# Mutating a minibinder against an immunity 53 family protein

The target, an immunity 53 family protein from Cytophagales, or possibly one domain of it: MNDQDTKNINILQWLQEWYQSQCNGDWEHQYGISINTLDNLGWDLKIDIYNTELEGLEIDYQVVEVNENDWYGFKADRYKYEAFGDPTKLETLIKKFKEIVESISISE

The starting binder, 87 residues long: NEQERVIEEIVDILREYASEEELERLRRLARKRSAEDLRILREAVELYVRGEYSAISEEGKRLMRQVLYGAFSGPSDLQENIRRKRQ

Modelled complex:
Amino acid sequence: MNDQDTKNINILQWLQEWYQSQCNGDWEHQYGISINTLDNLGWDLKIDIYNTELEGLEIDYQVVEVNENDWYGFKADRYKYEAFGDPTKLETLIKKFKEIVESISISE
Amino acid sequence: NEQERVIEEIVDILREYASEEELERLRRLARKRSAEDLRILREAVELYVRGEYSAISEEGKRLMRQVLYGAFSGPSDLQENIRRKRQ
């Protein structure tokens, strides 16, 4: 295993810990995380943020696109963070969420 | 005016699969596009609803990423709704 594999495990571990931190006996019965594939190739990552430290977050849809094989986008609407990306972007979508979570922690 | 006509054609194709809130977001994002781009998007959406994904042009796919994915809450939910109603 190389350092890149270790970093991938770390971001997944981060997401697991974030999810665990939201579990309070109530949130996890109504909300959660979903990862789906798109028929037209790519990822659809959804993370509920209602009743979390991110509640009320609003981010207008943004797309970062280099070409048809190198793109991702994200948005938030107070209730849900959603992110989409080409088949190589799942880690990137999670890292973007982590960046957002960390930016809110710094501000508070 | 031709822009608004094509936007409403796209909305009509997607109406039974989407909430009014999602359709209004679609209108807002689509207004940023030329009528020529919107005609390409309309063709892509027609193919998408029919399940003819490999026939969608590269420009159609790009416009779907910039407009359609921004408008809908859970594009994967949209695709599941389309598949379900085709049964």

The site lies across the target's strands and neighbouring loops. It offers hydrophobic side chains such as L38, W71 and F84 among charged ones such as D39, D44, K46, E65 and E68. The binder approaches mainly with helices 4 and 5 and the loop between them.

Every structure and effect here is computed, and no binding has been measured. Each trial mutates the binder and is compared with the working design, the best one up to that point.

## Helix 5 and the target's strands

Trial 1. What does S76G, in helix 5, do to the starting design?

Prediction: It is tolerated, with no clear gain, so the working design is unchanged. Binder S76 packs on target N36 and D44 and hydrogen-bonds to D44, whereas glycine only grazes D44. Binder P75 gains packing on target L38, which may offset the loss.

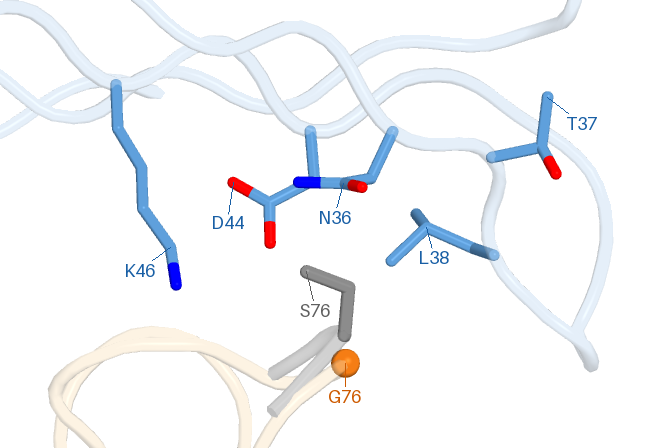
S76G near target N36, D44 and K46, with the old side chain in gray, the new one in orange and target residues in blue. These views use one predicted model apiece and draw its polar contacts as dashes; a bond that most other predictions lack is treated as absent in the text.

Trial 2. What follows from P75M, one position earlier?

Prediction: Affinity increases, and M75 is carried forward. Proline and methionine both pack on target F84, but new packing appears elsewhere: binder R62 on target E65, binder M64 on target N40, and binder Y69 on target Y61. A flexible hydrophobic residue may let the binder settle more closely than the rigid proline ring allows.

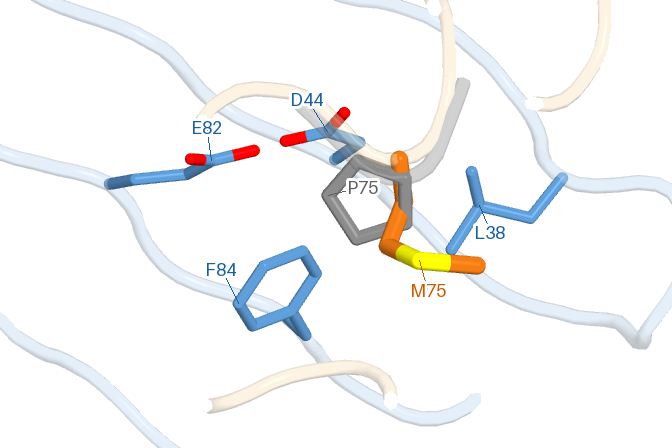
P75M with target L38, E82 and F84.

Trial 3. How does the binder fare with loop mutation Y53W, R65F and Y69F in helix 4, and S76E?

Prediction: The effect is strongly negative, and no reliable pose emerges. In the working design, binder R65 forms a salt bridge with target E65, while binder Y53 and Y69 hydrogen-bond to target D39 and N40. The replacements remove that charge and those hydroxyls, and binder E76 would put an acid beside target D44. Any of these could contribute.

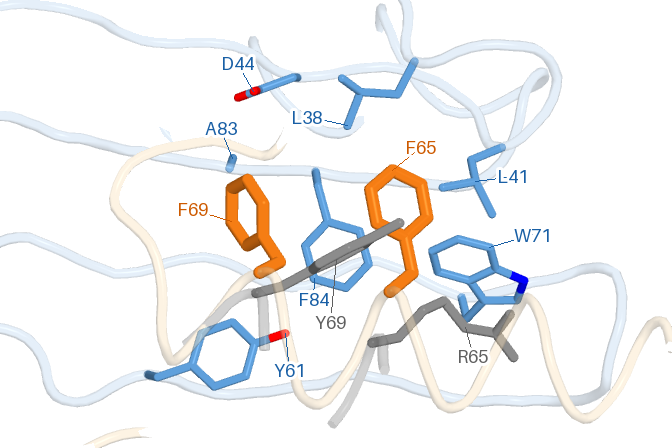
Y69F and R65F with target L38, Y61, W71 and F84.

Trial 4. What is the effect of S76N alone?

Prediction: Affinity is about the same, so serine stays. Asparagine keeps the packing on target N36 and the backbone hydrogen bond to target D44, but loses serine's other hydrogen bonds to target D44 and K46. In this design those bonds appear dispensable.

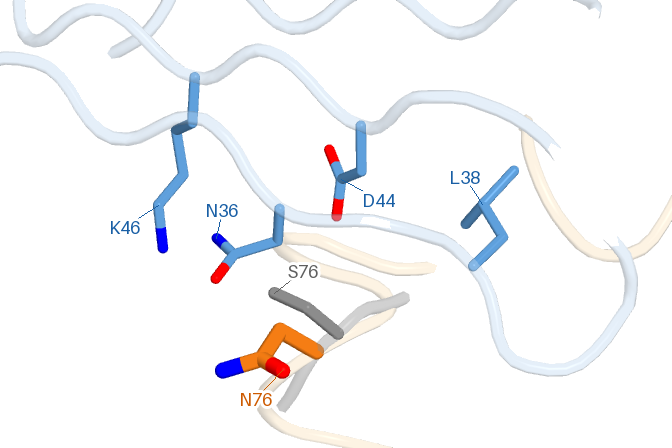
S76N with target N36, D44 and K46.

## Helix 4 and the adjoining loop

Trial 5. What happens with K61L and M64N, both in helix 4?

Prediction: The pair is tolerated without improving the working design, and is left behind. Binder position 61 only brushes target N40, whether lysine or leucine. Binder N64 loses methionine's packing on that residue, while binder Y53 picks it up, which suggests that neighbours can cover for one another here.

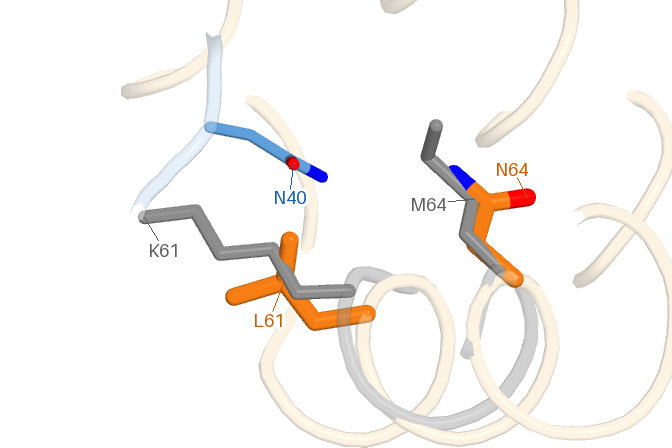
K61L and M64N with target N40.

Trial 6. How do G74A, in the loop before helix 5, and S76A affect the design?

Prediction: The effect is neutral, and neither is kept. Like glycine, binder A74 lies lightly against target D44, K46 and E82. Binder A76 cannot make serine's side-chain hydrogen bonds but retains the backbone one to target D44. There seems to be room for alanine at both positions.

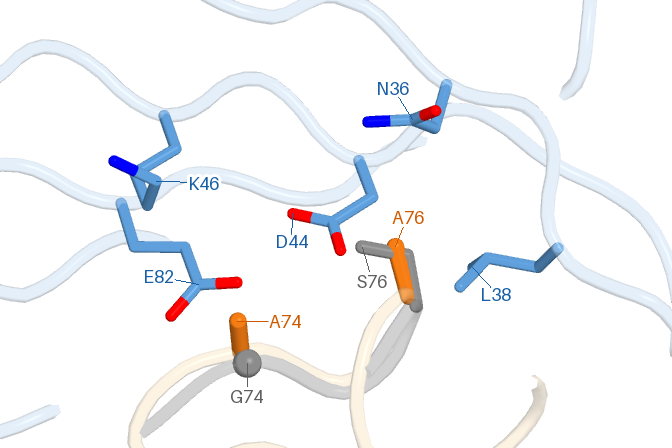
S76A and G74A with target N36, D44, K46 and E82.

Trial 7. What comes of K61N, R65H, Y69T and A71P, all in helix 4?

Prediction: The set is severely damaging and yields no dependable complex. Histidine is shorter than binder R65 and mostly uncharged, a poor partner for target E65. Threonine cannot reproduce the ring of binder Y69, which covers target L38, Y61, W71 and F84. Proline may also distort the helix, so the causes cannot be separated.

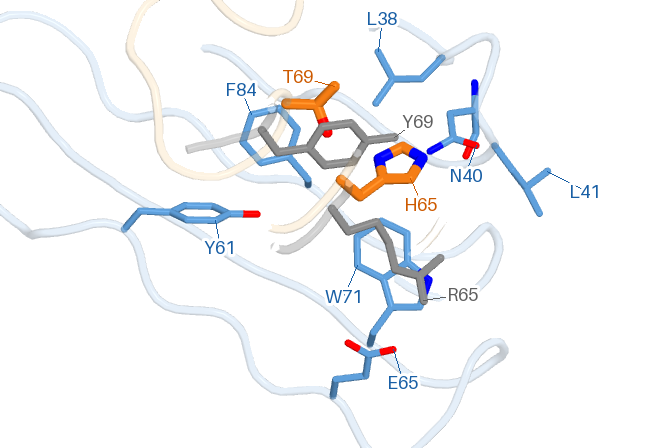
R65H and Y69T laid onto the earlier design's pose, with target L38, E65, W71 and F84.

Trial 8. What about S34D, in an earlier loop, together with Y69F, S76G and D77N?

Prediction: Affinity decreases, and the set is dropped. Binder F69 still packs on target L38, W71 and F84 and adds L41, but loses contact with target Y61 and the hydrogen bond to target N40. Binder G76 keeps only its backbone bond to target D44, and binder N77 gives up the salt bridge with target K46. Binder position 34 has no steady contact either way. The lost polar contacts may add up, though no mutation is isolated.

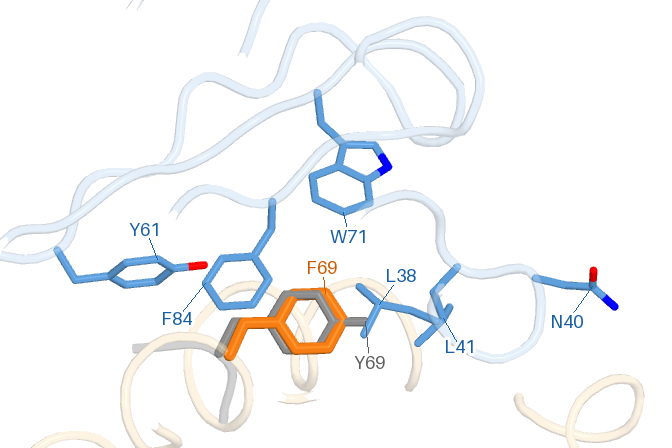
Y69F with target L38, N40, L41, W71 and F84.

Trial 9. How does M64K fare alongside the loop mutations F72H, S73V and G74N?

Prediction: Affinity decreases sharply, and the binder's placement becomes uncertain. Before the change, binder M64 packs on target N40, and the backbone of binder F72 hydrogen-bonds to target K75. Binder S73 and G74 touch the target only lightly. Bulkier residues might disturb the loop's path, but the contacts do not identify a cause.

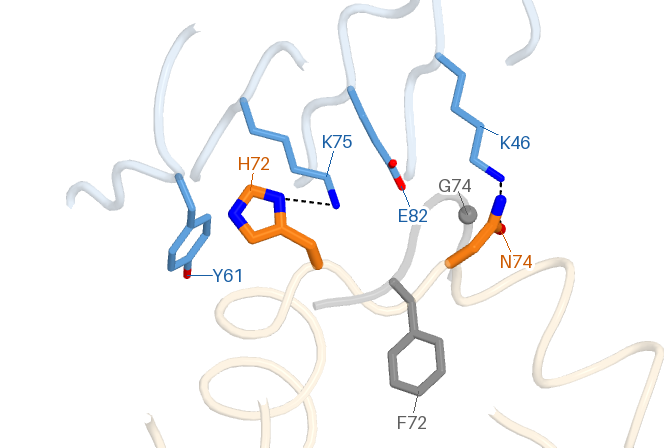
F72H and G74N with target K46, K75 and E82.

## Charged residues around the site

Trial 10. What does Q79E, in helix 5, do?

Prediction: The effect is positive, and E79 joins the working design. Glutamine hydrogen-bonds to the backbone of target T37 and D39, while glutamate bonds to that of target D39 and N40. Both pack on target L38 and D39. A carboxylate is a good acceptor for backbone NH groups, which may outweigh its closeness to the negative side chain of target D39.

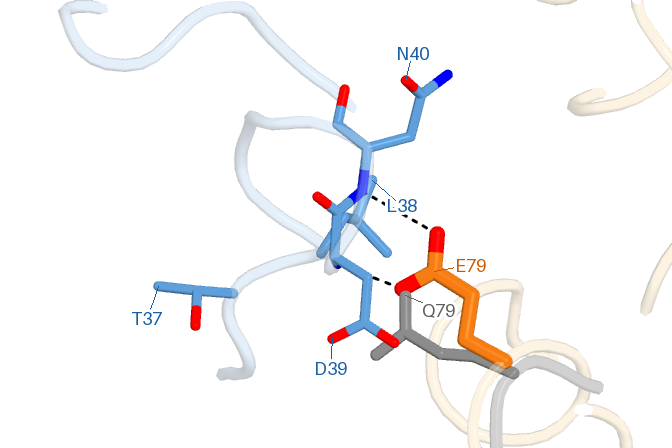
Q79E with target T37, L38, D39 and N40.

Trial 11. What results from I56F, in the loop before helix 4, and R83K, in helix 5?

Prediction: The pair is damaging and is discarded. Binder F56 packs on target N40, which isoleucine hardly reaches. Binder K83 keeps the salt bridge with target D39 but loses arginine's packing on it. Either the missing flat guanidinium group or the extra bulk at 56 could be responsible.

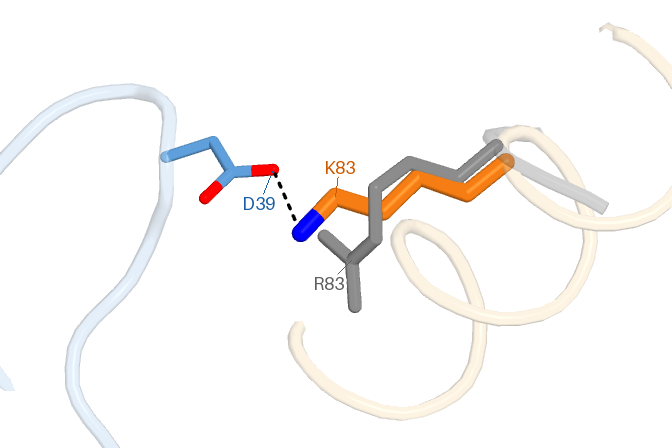
R83K with target D39.

Trial 12. How does E58D, in helix 4, compare?

Prediction: Affinity hardly moves, and the working design keeps E58. Both acids pack on target E68 and hold a negative charge close to it. Shortening the side chain apparently leaves that relationship much as it was.

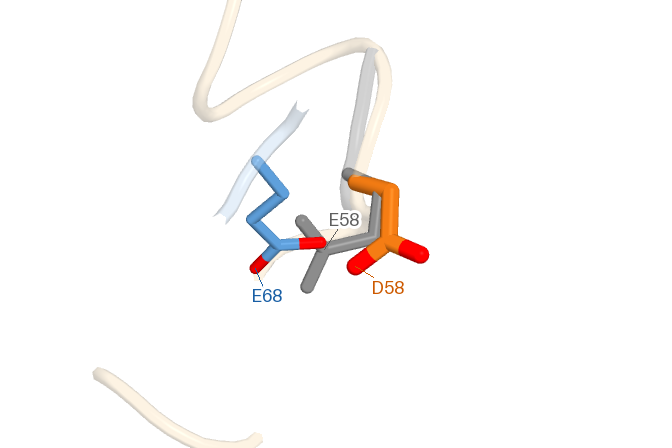
E58D with target E68.

Trial 13. What is the effect of G74K in the loop?

Prediction: It is negative, so glycine stays. Lysine hydrogen-bonds to target S34 and N36 and packs on target K46. However, the backbone bond from binder position 74 to target E82 disappears, as does the salt bridge between binder D77 and target K46. Since alanine is tolerated in trial 6, the trouble is probably lysine's length or its charge beside another lysine.

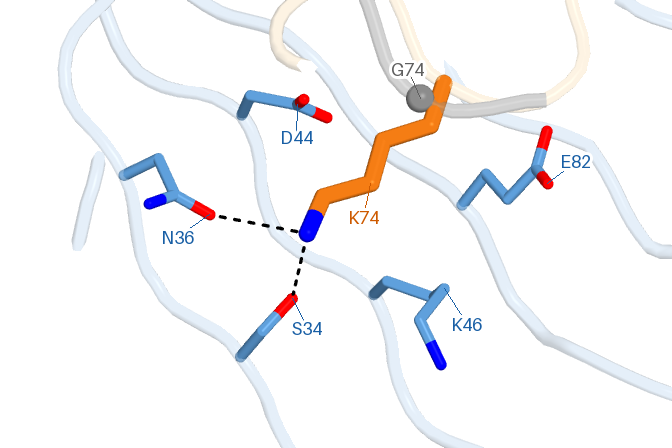
G74K with target S34, N36, K46 and E82.

## Helices 4 and 5 across the site

Trial 14. What do Y53I, M64K, R65M and F72Q do together?

Prediction: They are highly damaging, leaving no trustworthy pose. Binder Y53 loses the ring that rests on target D39 and N40, and binder M65 cannot form arginine's salt bridge with target E65. Binder M64 has little contact to lose, and binder F72 bonds through its backbone. Every variant replacing binder R65 fares very poorly, which points to its importance, although each carries other mutations.

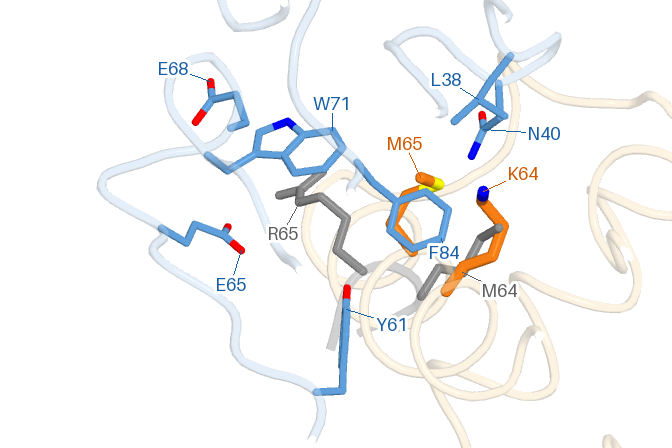
R65M and M64K laid onto the earlier design's pose, with target N40, Y61, E65 and W71.

Trial 15. What happens with Q66R, in helix 4, and F72I, in the loop?

Prediction: The pair is advantageous, and both are carried forward. Binder R66 keeps glutamine's packing on target V63 and adds a salt bridge with target E65, already a partner of binder R65. Binder I72 preserves the backbone bond to target K75. The new charge pair is a plausible source of the gain, but neither mutation is tested alone.

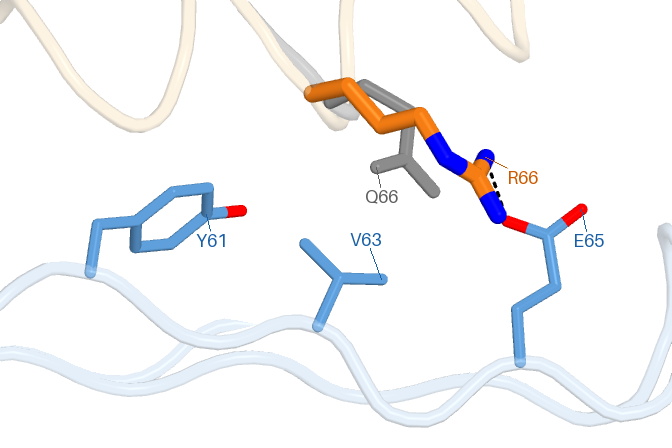
Q66R with target Y61, V63 and E65.

Trial 16. How does the design respond to loop mutation S54E plus D77E?

Prediction: The effect is neutral, and the pair is not adopted. Binder position 54 has no lasting target contact with either residue. Binder E77 forms the same salt bridge with target K46 as aspartate, so either acid seems able to reach it.

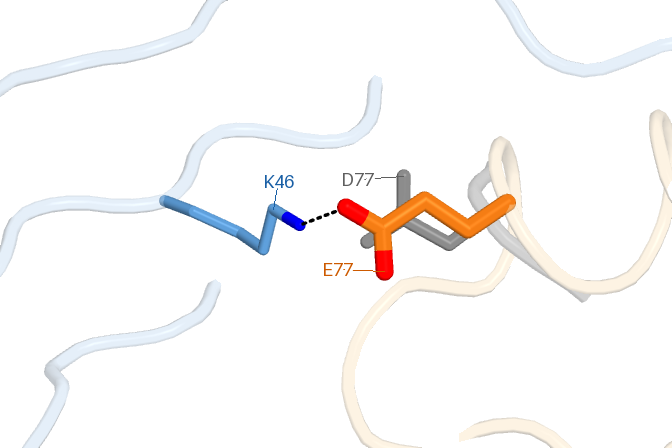
D77E with target K46.

Trial 17. What does S76G do to the present working design?

Prediction: Affinity decreases greatly, and serine is retained. Glycine keeps the backbone bond to target D44 but loses the packing on target N36 and D44 and the side-chain bonds to target D44 and K46. Farther away, binder Y48 and Y53 lose their packing on target N40, though binder K61 gains some. The same mutation is tolerated in trial 1, so its cost appears to depend on the surrounding sequence, for reasons the contacts do not settle.

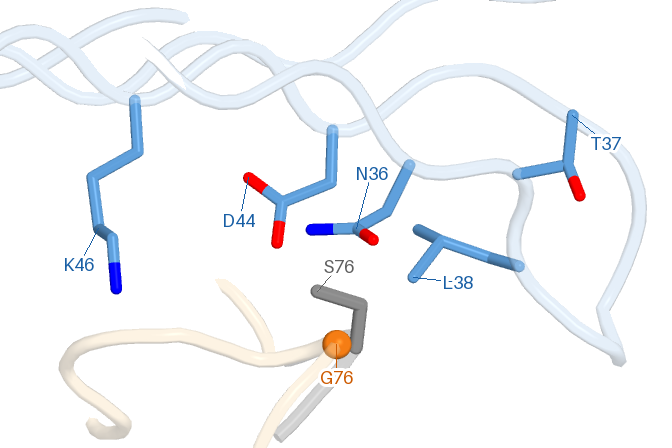
S76G with target N36, D44 and K46.

Trial 18. What comes of E22D in helix 2, E58S, and D77E and L78F in helix 5?

Prediction: The effect is positive, and all four enter the working design. Binder S58 hydrogen-bonds to target E68, replacing a like-charge pairing. Binder E77 keeps the salt bridge with target K46 and now packs on it, though it also nears negative target D44. Binder positions 22 and 78 make no steady target contact before or after. Relief of repulsion at 58 is a reasonable explanation, but it is not isolated.

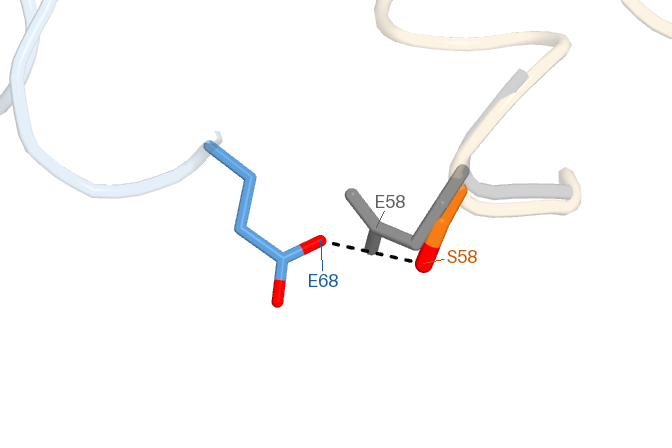
E58S with target E68.

## What this target wants

The best design comes from trial 18 and carries E22D, E58S, Q66R, F72I, P75M, D77E, L78F and Q79E. Its interface is modelled with confidence, and its predicted affinity is far above that of the start.

Its sequence: NEQERVIEEIVDILREYASEEDLERLRRLARKRSAEDLRILREAVELYVRGEYSAISSEGKRLMRRVLYGAISGMSEFEENIRRKRQ

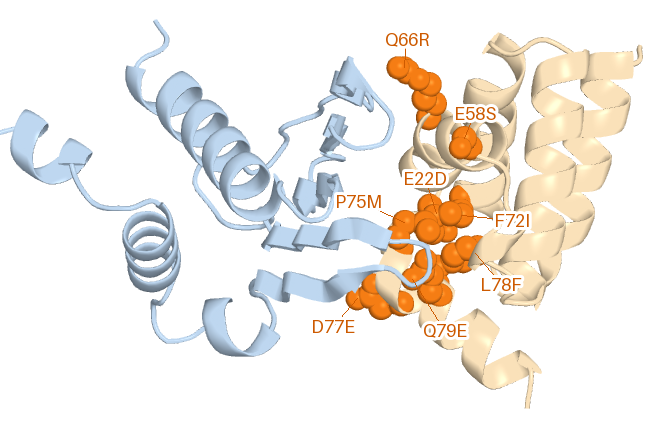
The whole final complex, with the target in pale blue, the binder in pale orange and side chains that differ from the start as orange spheres.

The predictions favor a hydrophobic centre, with binder Y69 over target L38, W71 and F84, and binder M75 also against F84. Backbone hydrogen bonds from binder positions 69 to 76 secure this stretch to target K75, E82 and D44. Binder position 74 suits a small residue. Serine is the safest choice at 76, where tolerance of glycine depends on the rest of the design.

Around that centre, the predictions favor matched polar partners: binder R65 and R66 for target E65, binder R83 and Y53 for target D39, and an acid at binder 77 for target K46. Glutamate at binder 79 suits the target's backbone near D39, and a neutral hydroxyl at binder 58 appears to suit target E68. Only P75M and Q79E show a predicted gain on their own, so most other preferences are inferred from combined mutations.

The predictions argue against lysine at binder 74, glycine at 76 in the refined interface, and combinations that strip away the charge of binder R65, the ring of binder Y69 or the shape of the following loop.